Engineer: The target is SdhE, a bacterial FAD assembly factor, and the binder is a nanobody.

Target sequence: MEHDLIVNHLTKLHWACRRGMLELDVLLGNFLKEAYPGLPVEEKKIFVELLECADTDLFAWLLGQEKPAEGKFAKITEAIRCHAQSRVQL

Starting nanobody: QVQLQESGGGLVQAGGSLRVSCAASGRLSRFNSVAWFRQAPGKEREFLAAMIINVFTVYGDSVRGRFTISRDYAKNSVDLQLDGLRPEDTAVYYCAASRTAEDYESPEEYDYWGQGTQVTVSS

What is the site like?

Analyst: It is mostly helical, with adjoining loops. Hydrophobic target residues such as Ala35, Leu39, Pro40 and Ala79 lie among charged ones, including Glu34, Glu43 and Lys75. Numbering is sequential along each chain, with no antibody scheme. The structures and the effects of every mutation are computed, not measured.

Engineer: Is binding preserved in the trial of Ile53 to Lys and Phe56 to Tyr, in the binder's CDR2?

Analyst: No, predicted binding is greatly reduced. In the parent sequence, meaning the best design so far, Ile53 rests against target Ala35 and Ala79, and Phe56 against target Leu39, Glu43, Lys75, Ile76 and Ala79. The variant cannot be placed reliably, but burying a charged lysine beside alanines is probably costly.

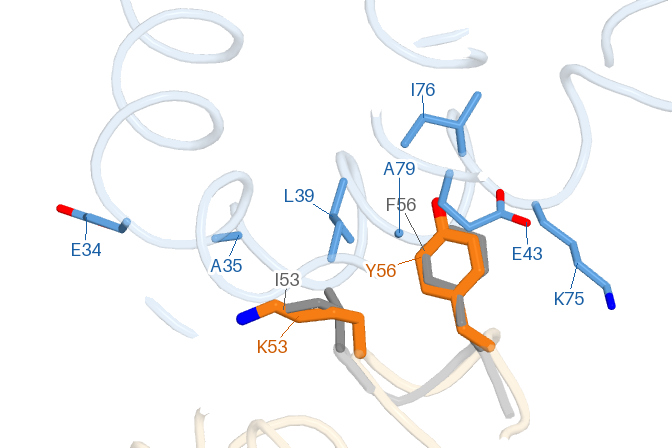
Ile53 to Lys and Phe56 to Tyr, with old side chains gray, new ones orange, and target residues including Ala35, Leu39 and Ala79 blue. Each close-up shows one of several predicted models, with close polar atoms joined by dashes; the text goes by what most predictions agree on, which may be fewer bonds.

Engineer: Do Ile52 to Trp and Phe56 to Gln reduce the binder's affinity?

Analyst: Yes, predicted affinity falls sharply, leaving no dependable pose. Ile52 in CDR2 originally meets target Pro40. Tryptophan may crowd that spot, while polar glutamine may poorly replace the phenylalanine ring.

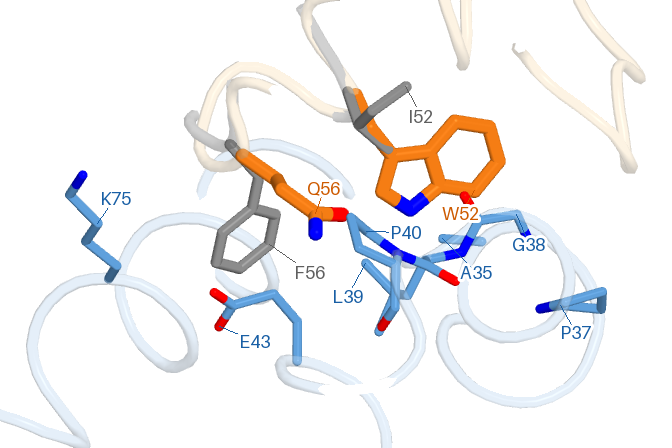
Ile52 to Trp and Phe56 to Gln, overlaid on the parent pose near target Leu39, Pro40 and Glu43.

Engineer: In CDR1, do Ser29 to Asp and Arg30 to Asn weaken or strengthen binding?

Analyst: They greatly weaken predicted binding. The original residues only graze target Ser86 and Leu90, respectively, and the variant's placement is uncertain, so the contacts don't explain the loss.

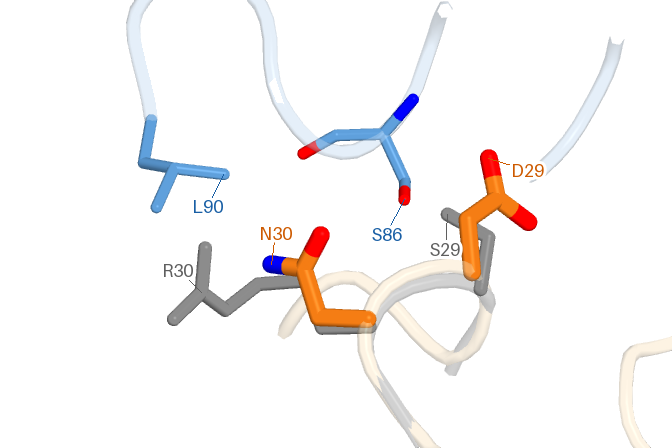
Ser29 to Asp and Arg30 to Asn, overlaid on the parent pose near target Ser86 and Leu90.

Engineer: Do Phe56 to Gln and Tyr104 to His impair binding?

Analyst: Yes, modelled binding is badly impaired, with no clear docking arrangement. Tyr104 in CDR3 originally lies against target Pro40. Both replacements are smaller and polar, so lost hydrophobic contact is a plausible cause.

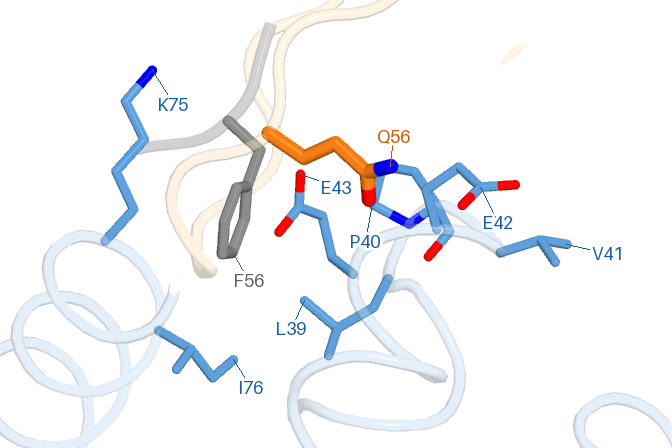
Phe56 to Gln, overlaid on the parent pose near target Leu39, Glu43 and Ile76.

Engineer: Is Phe56 to Ile with Tyr104 to Leu an upgrade?

Analyst: No, a large predicted downgrade, without a trustworthy pose. Both side chains are hydrophobic, but the rings that meet target Leu39 and Pro40 are gone. Hydrophobicity alone seems insufficient in this parent sequence.

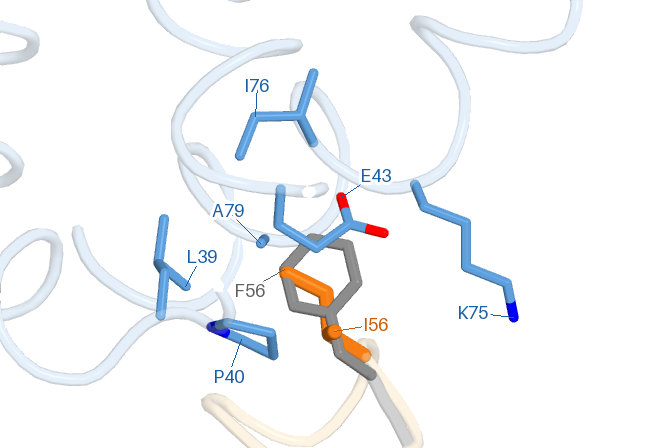
Phe56 to Ile beside target Leu39, Pro40 and Ile76.

Engineer: Say whether Asn32 to Lys with Val58 to Arg raises binding.

Analyst: It doesn't; predicted binding drops steeply. Asn32 in CDR1 originally hydrogen-bonds to the backbone of target Glu34, and Val58 in CDR2 touches target Pro40. Long, charged replacements may fit these spots poorly, though their placement is unresolved.

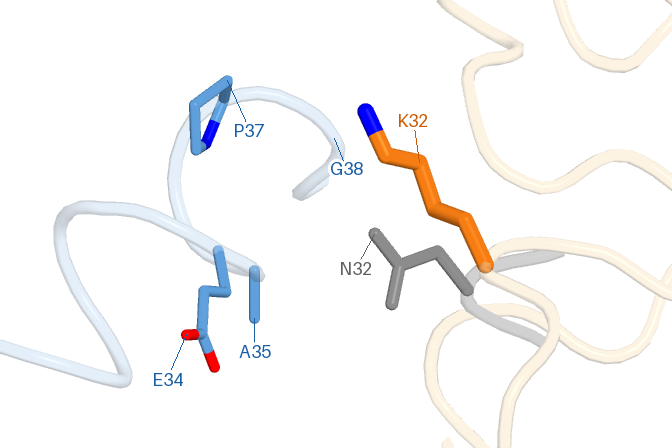
Asn32 to Lys beside target Glu34, Ala35 and Gly38.

Engineer: Is binding preserved with Arg27 to Thr and Ser29 to Ala, in CDR1?

Analyst: No, it's predicted to be reduced. Arg27 originally hydrogen-bonds to the backbone of target Leu90, while Ser29 brushes target Ser86. Threonine may be too short for that bond, but there is no reliable pose to check.

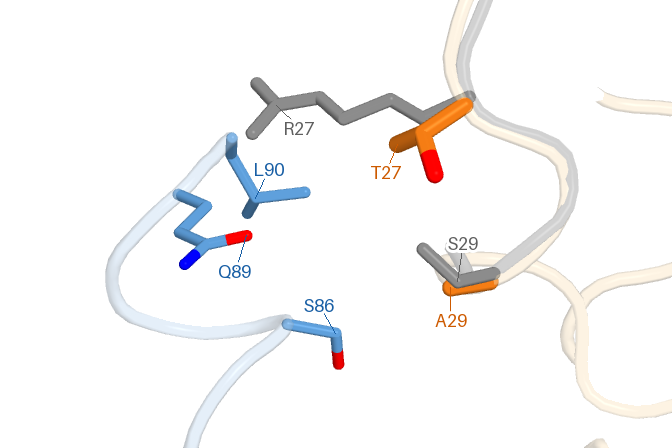
Arg27 to Thr and Ser29 to Ala beside target Ser86, Gln89 and Leu90.

Engineer: Do Ser29 to Asp and Phe56 to Ser reduce affinity?

Analyst: Yes, expected affinity is much lower, and the docking is uncertain. Serine probably cannot cover target Leu39 and Ile76 as phenylalanine does. The aspartate, introduced near target Ser86, could also contribute.

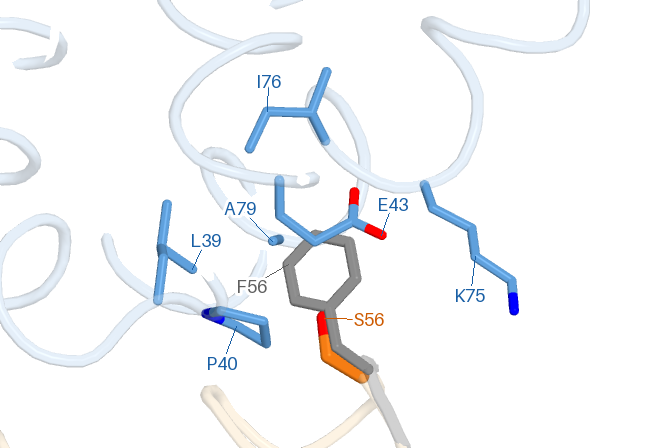
Phe56 to Ser, overlaid on the parent pose near target Leu39, Ile76 and Ala79.

Engineer: Do Ile53 to Leu and Phe56 to Tyr weaken or strengthen binding?

Analyst: They weaken predicted binding, and the new contacts are unresolved. Tyrosine's hydroxyl may be awkward near target Leu39 and Ile76. Still, the loss is smaller than with Lys53 and the same tyrosine, suggesting that target Ala35 and Ala79 prefer a hydrophobic neighbor.

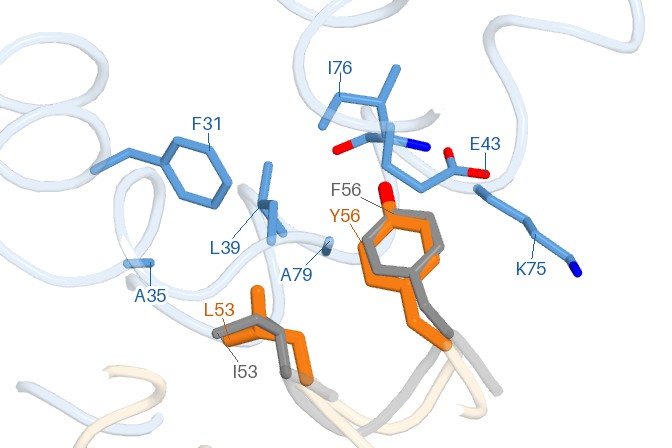
Ile53 to Leu and Phe56 to Tyr beside target Phe31, Ala35 and Leu39.

Engineer: Do Ile53 to Ser and Phe56 to Thr impair binding?

Analyst: Yes, predicted binding is severely impaired, and no convincing complex emerges. Small polar side chains likely sacrifice the original coverage of target Ala35, Leu39 and Ala79. The starting design remains the parent sequence.

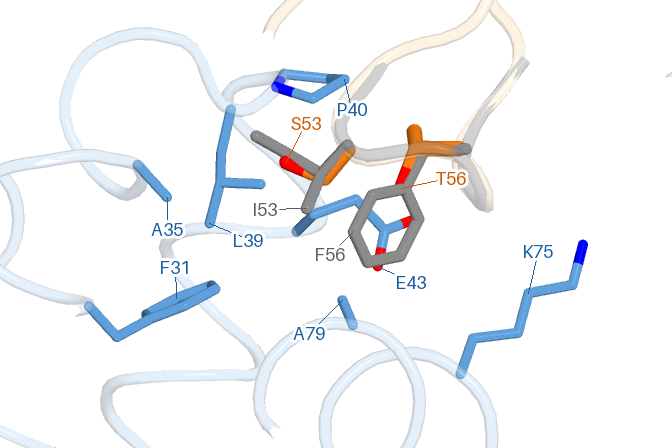
Ile53 to Ser and Phe56 to Thr, overlaid on the parent pose near target Ala35, Leu39 and Ala79.

Engineer: Is Arg27 to Lys with Phe56 to Leu an upgrade?

Analyst: No, a predicted downgrade. Charge and hydrophobicity are conserved, but the new shapes may disturb the bond to target Leu90 or the fit around target Leu39. The pose is too uncertain to tell.

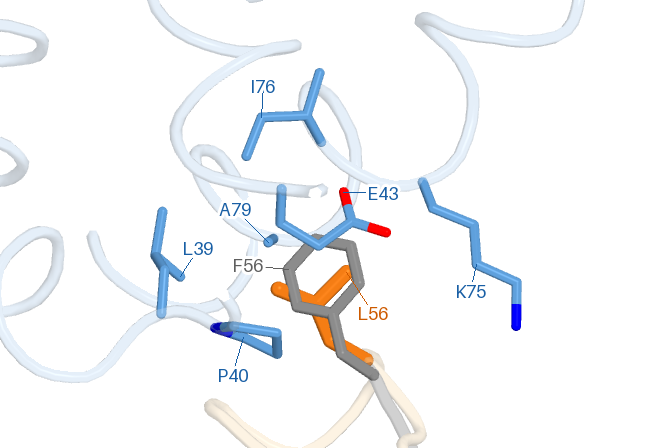
Phe56 to Leu beside target Leu39, Lys75 and Ile76.

Engineer: Say whether Ile53 to Leu with Thr57 to Glu raises binding.

Analyst: It does in the prediction, and both mutations enter the parent sequence. Leu53 keeps target Ala35 and Ala79 and also reaches Phe31 and Leu39. Binder position 57, also in CDR2, has no stable contact before or after. Fuller hydrophobic packing is a plausible reason, though this trial doesn't separate the mutations.

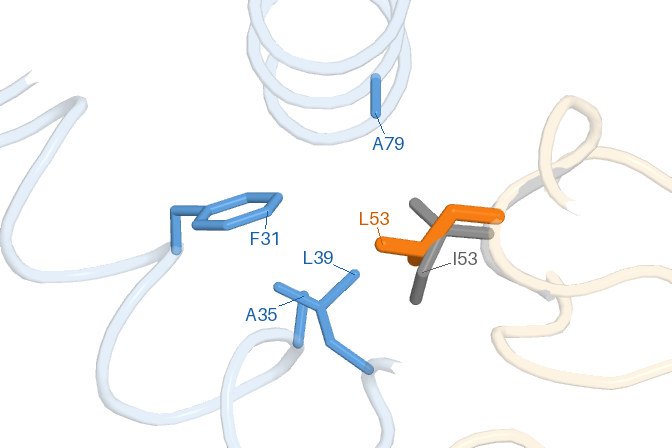
Ile53 to Leu beside target Phe31, Ala35, Leu39 and Ala79.

Engineer: Is binding preserved with Asn32 to Tyr and Phe56 to Ile?

Analyst: Preserved and improved, as modelled, so both carry forward. Tyr32 trades the bond to target Glu34 for hydrogen bonds to the backbone of target Ala35 and Leu39, and lies against Ala35 and Gly38. Ile56 covers a smaller patch, target Pro40 and Glu43.

Elsewhere, binder Leu53 leaves target Ala35 and Leu39 for His83, binder Ala101 gains target Ala35, and binder Ile52 loses target Pro40. Ile56 appeared earlier in a losing pair, so the accompanying residues seem to matter.

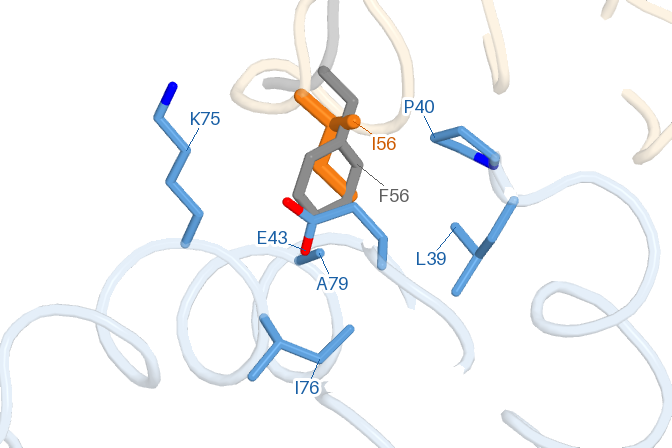
Phe56 to Ile beside target Leu39, Pro40 and Glu43.

Engineer: Do Ile56 to Phe and Glu102 to Ala reduce affinity?

Analyst: Yes, they reduce predicted affinity, so neither stays. Phe56 recovers its original contacts, and binder Leu53 exchanges target His83 for Ala35. Position 102 in CDR3 only skims target Gly38 either way. The leucine's shift or the lost charge might outweigh the ring's broader coverage.

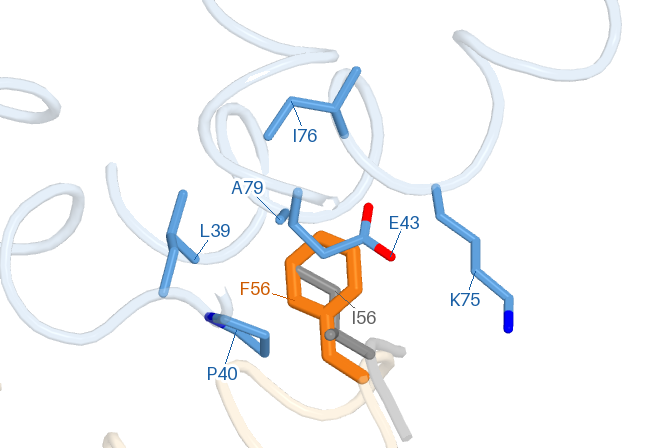
Ile56 to Phe beside target Leu39, Glu43 and Ile76.

Engineer: Do Tyr32 to Val and Tyr104 to Ile weaken or strengthen binding?

Analyst: They strengthen predicted binding, and both join the parent sequence. The local contacts don't explain it. Val32 loses the tyrosine's hydrogen bonds and only grazes target Glu34, Ala35, His83 and Ser86, while Ile104 gives up target Pro40 and just brushes Gly38.

However, binder Ser29 gains a hydrogen bond to target Gln89, binder Ile52 meets target Leu39, and binder Leu53 reaches target Cys82. Smaller side chains may let the loops settle more favorably.

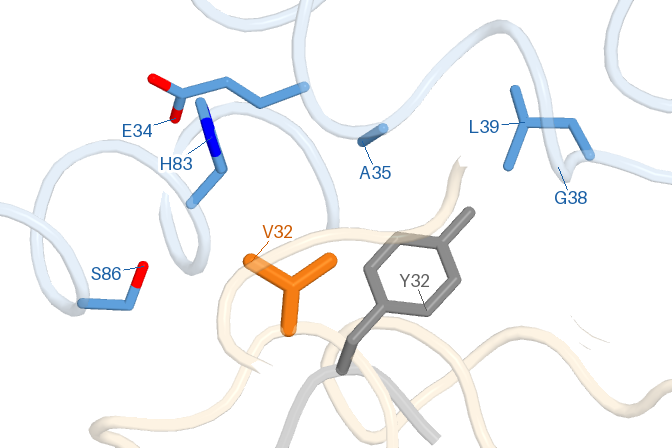
Tyr32 to Val beside target Glu34, Ala35, His83 and Ser86.

Engineer: Do Ile52 to Tyr and Leu53 to Asn impair binding?

Analyst: Yes, computed binding is heavily impaired, with no credible placement. In the parent sequence, Ile52 contacts target Leu39, and Leu53 nestles among target Phe31, Ala79, Cys82 and His83. An amide probably suits that largely nonpolar patch poorly, and tyrosine may be too bulky.

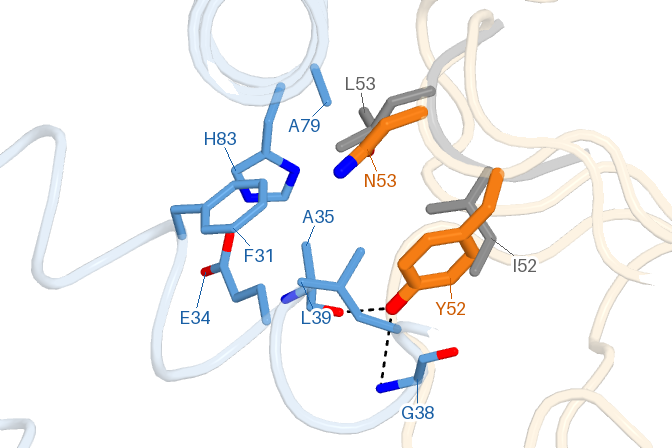
Ile52 to Tyr and Leu53 to Asn beside target Phe31, Leu39, Ala79 and His83.

Engineer: Is Thr100 to Glu with Ile104 to Ala, in CDR3, an upgrade?

Analyst: No, a large predicted downgrade. Thr100 sits against target Glu34, whereas Glu100 hardly meets it, possibly because like charges repel. Ala104 keeps only a glancing contact with target Gly38, and its smaller size may matter too.

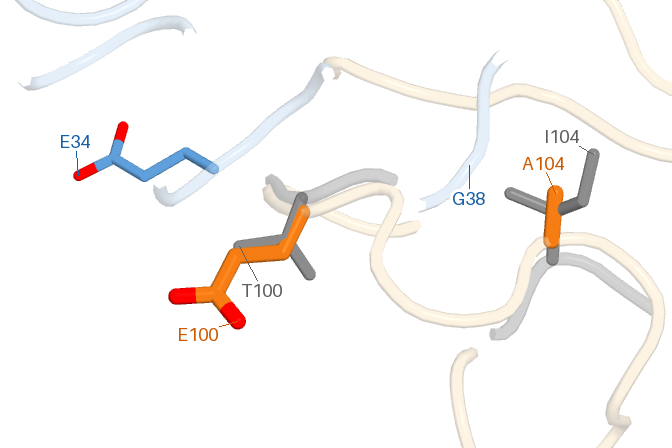
Thr100 to Glu and Ile104 to Ala beside target Glu34 and Gly38.

Engineer: Say whether Val32 to Ala with Ile52 to Met raises binding.

Analyst: It doesn't; predicted binding is far lower. Met52 keeps target Leu39 and adds Gly38, while binder Ile56 gains target Ala79 and binder Glu102 gains target Glu34. But Ala32 loses valine's light contacts, and the bond from binder Ser29 to target Gln89 disappears. Those losses may outweigh the added packing.

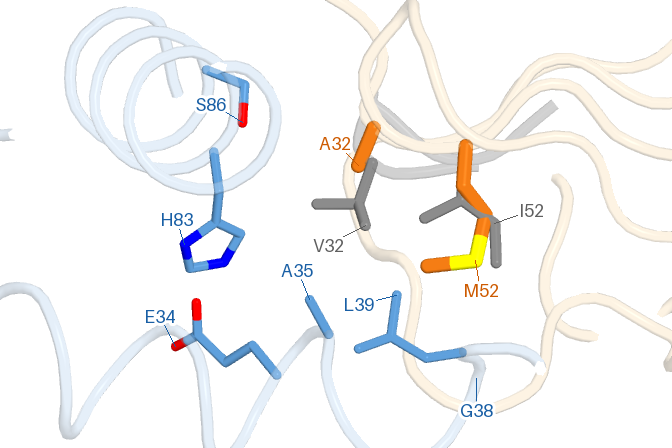
Val32 to Ala and Ile52 to Met beside target Ala35, Gly38 and Leu39.

Engineer: Which design is best overall?

Analyst: The one carrying Asn32 to Val, Ile53 to Leu, Phe56 to Ile, Thr57 to Glu and Tyr104 to Ile. Its predicted binding is far better than the starting design's, and its interface is modelled with confidence.

Final sequence: QVQLQESGGGLVQAGGSLRVSCAASGRLSRFVSVAWFRQAPGKEREFLAAMILNVIEVYGDSVRGRFTISRDYAKNSVDLQLDGLRPEDTAVYYCAASRTAEDIESPEEYDYWGQGTQVTVSS

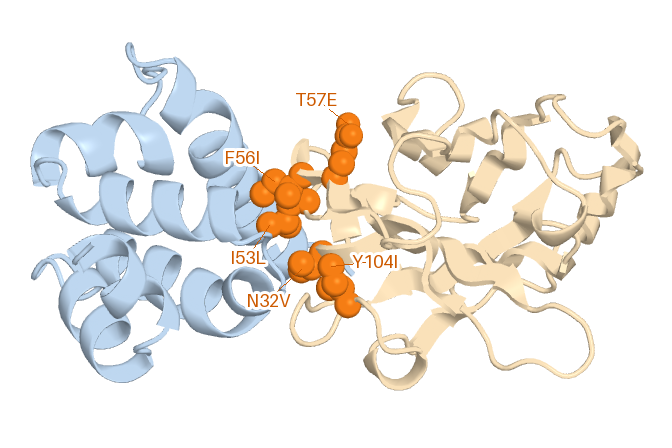
The whole final complex, with the target pale blue, the binder pale orange and side chains that differ from the start as orange spheres.

Engineer: What does this target want from a binder?

Analyst: The predictions favor an aliphatic CDR2 at the center. Leu53 meets target Phe31, Ala79, Cys82 and His83, and Ile52 meets target Leu39. Val55 covers target Lys75 and Ala79, Ile56 covers target Pro40, Glu43 and Lys75, and Val58 also rests on that proline.

Around this, they favor hydrogen bonds. In CDR1, Ser29 and the backbone of Arg30 bond to target Gln89, and Arg30 also bonds to the backbone of target Leu90. In CDR3, neutral Thr100 lies against target Glu34, while small Ala101 touches target Ala35 and bonds backbone to backbone with Glu34 and Gly38. Medium, branched side chains appear to suit binder positions 32 and 104.

They disfavor variants with polar or charged residues at binder position 53, larger ones at 52, acidic ones at 29 or 100, or alanine at 32 or 104. Because the mutations come in pairs, each preference is an inference that may depend on the rest of the sequence.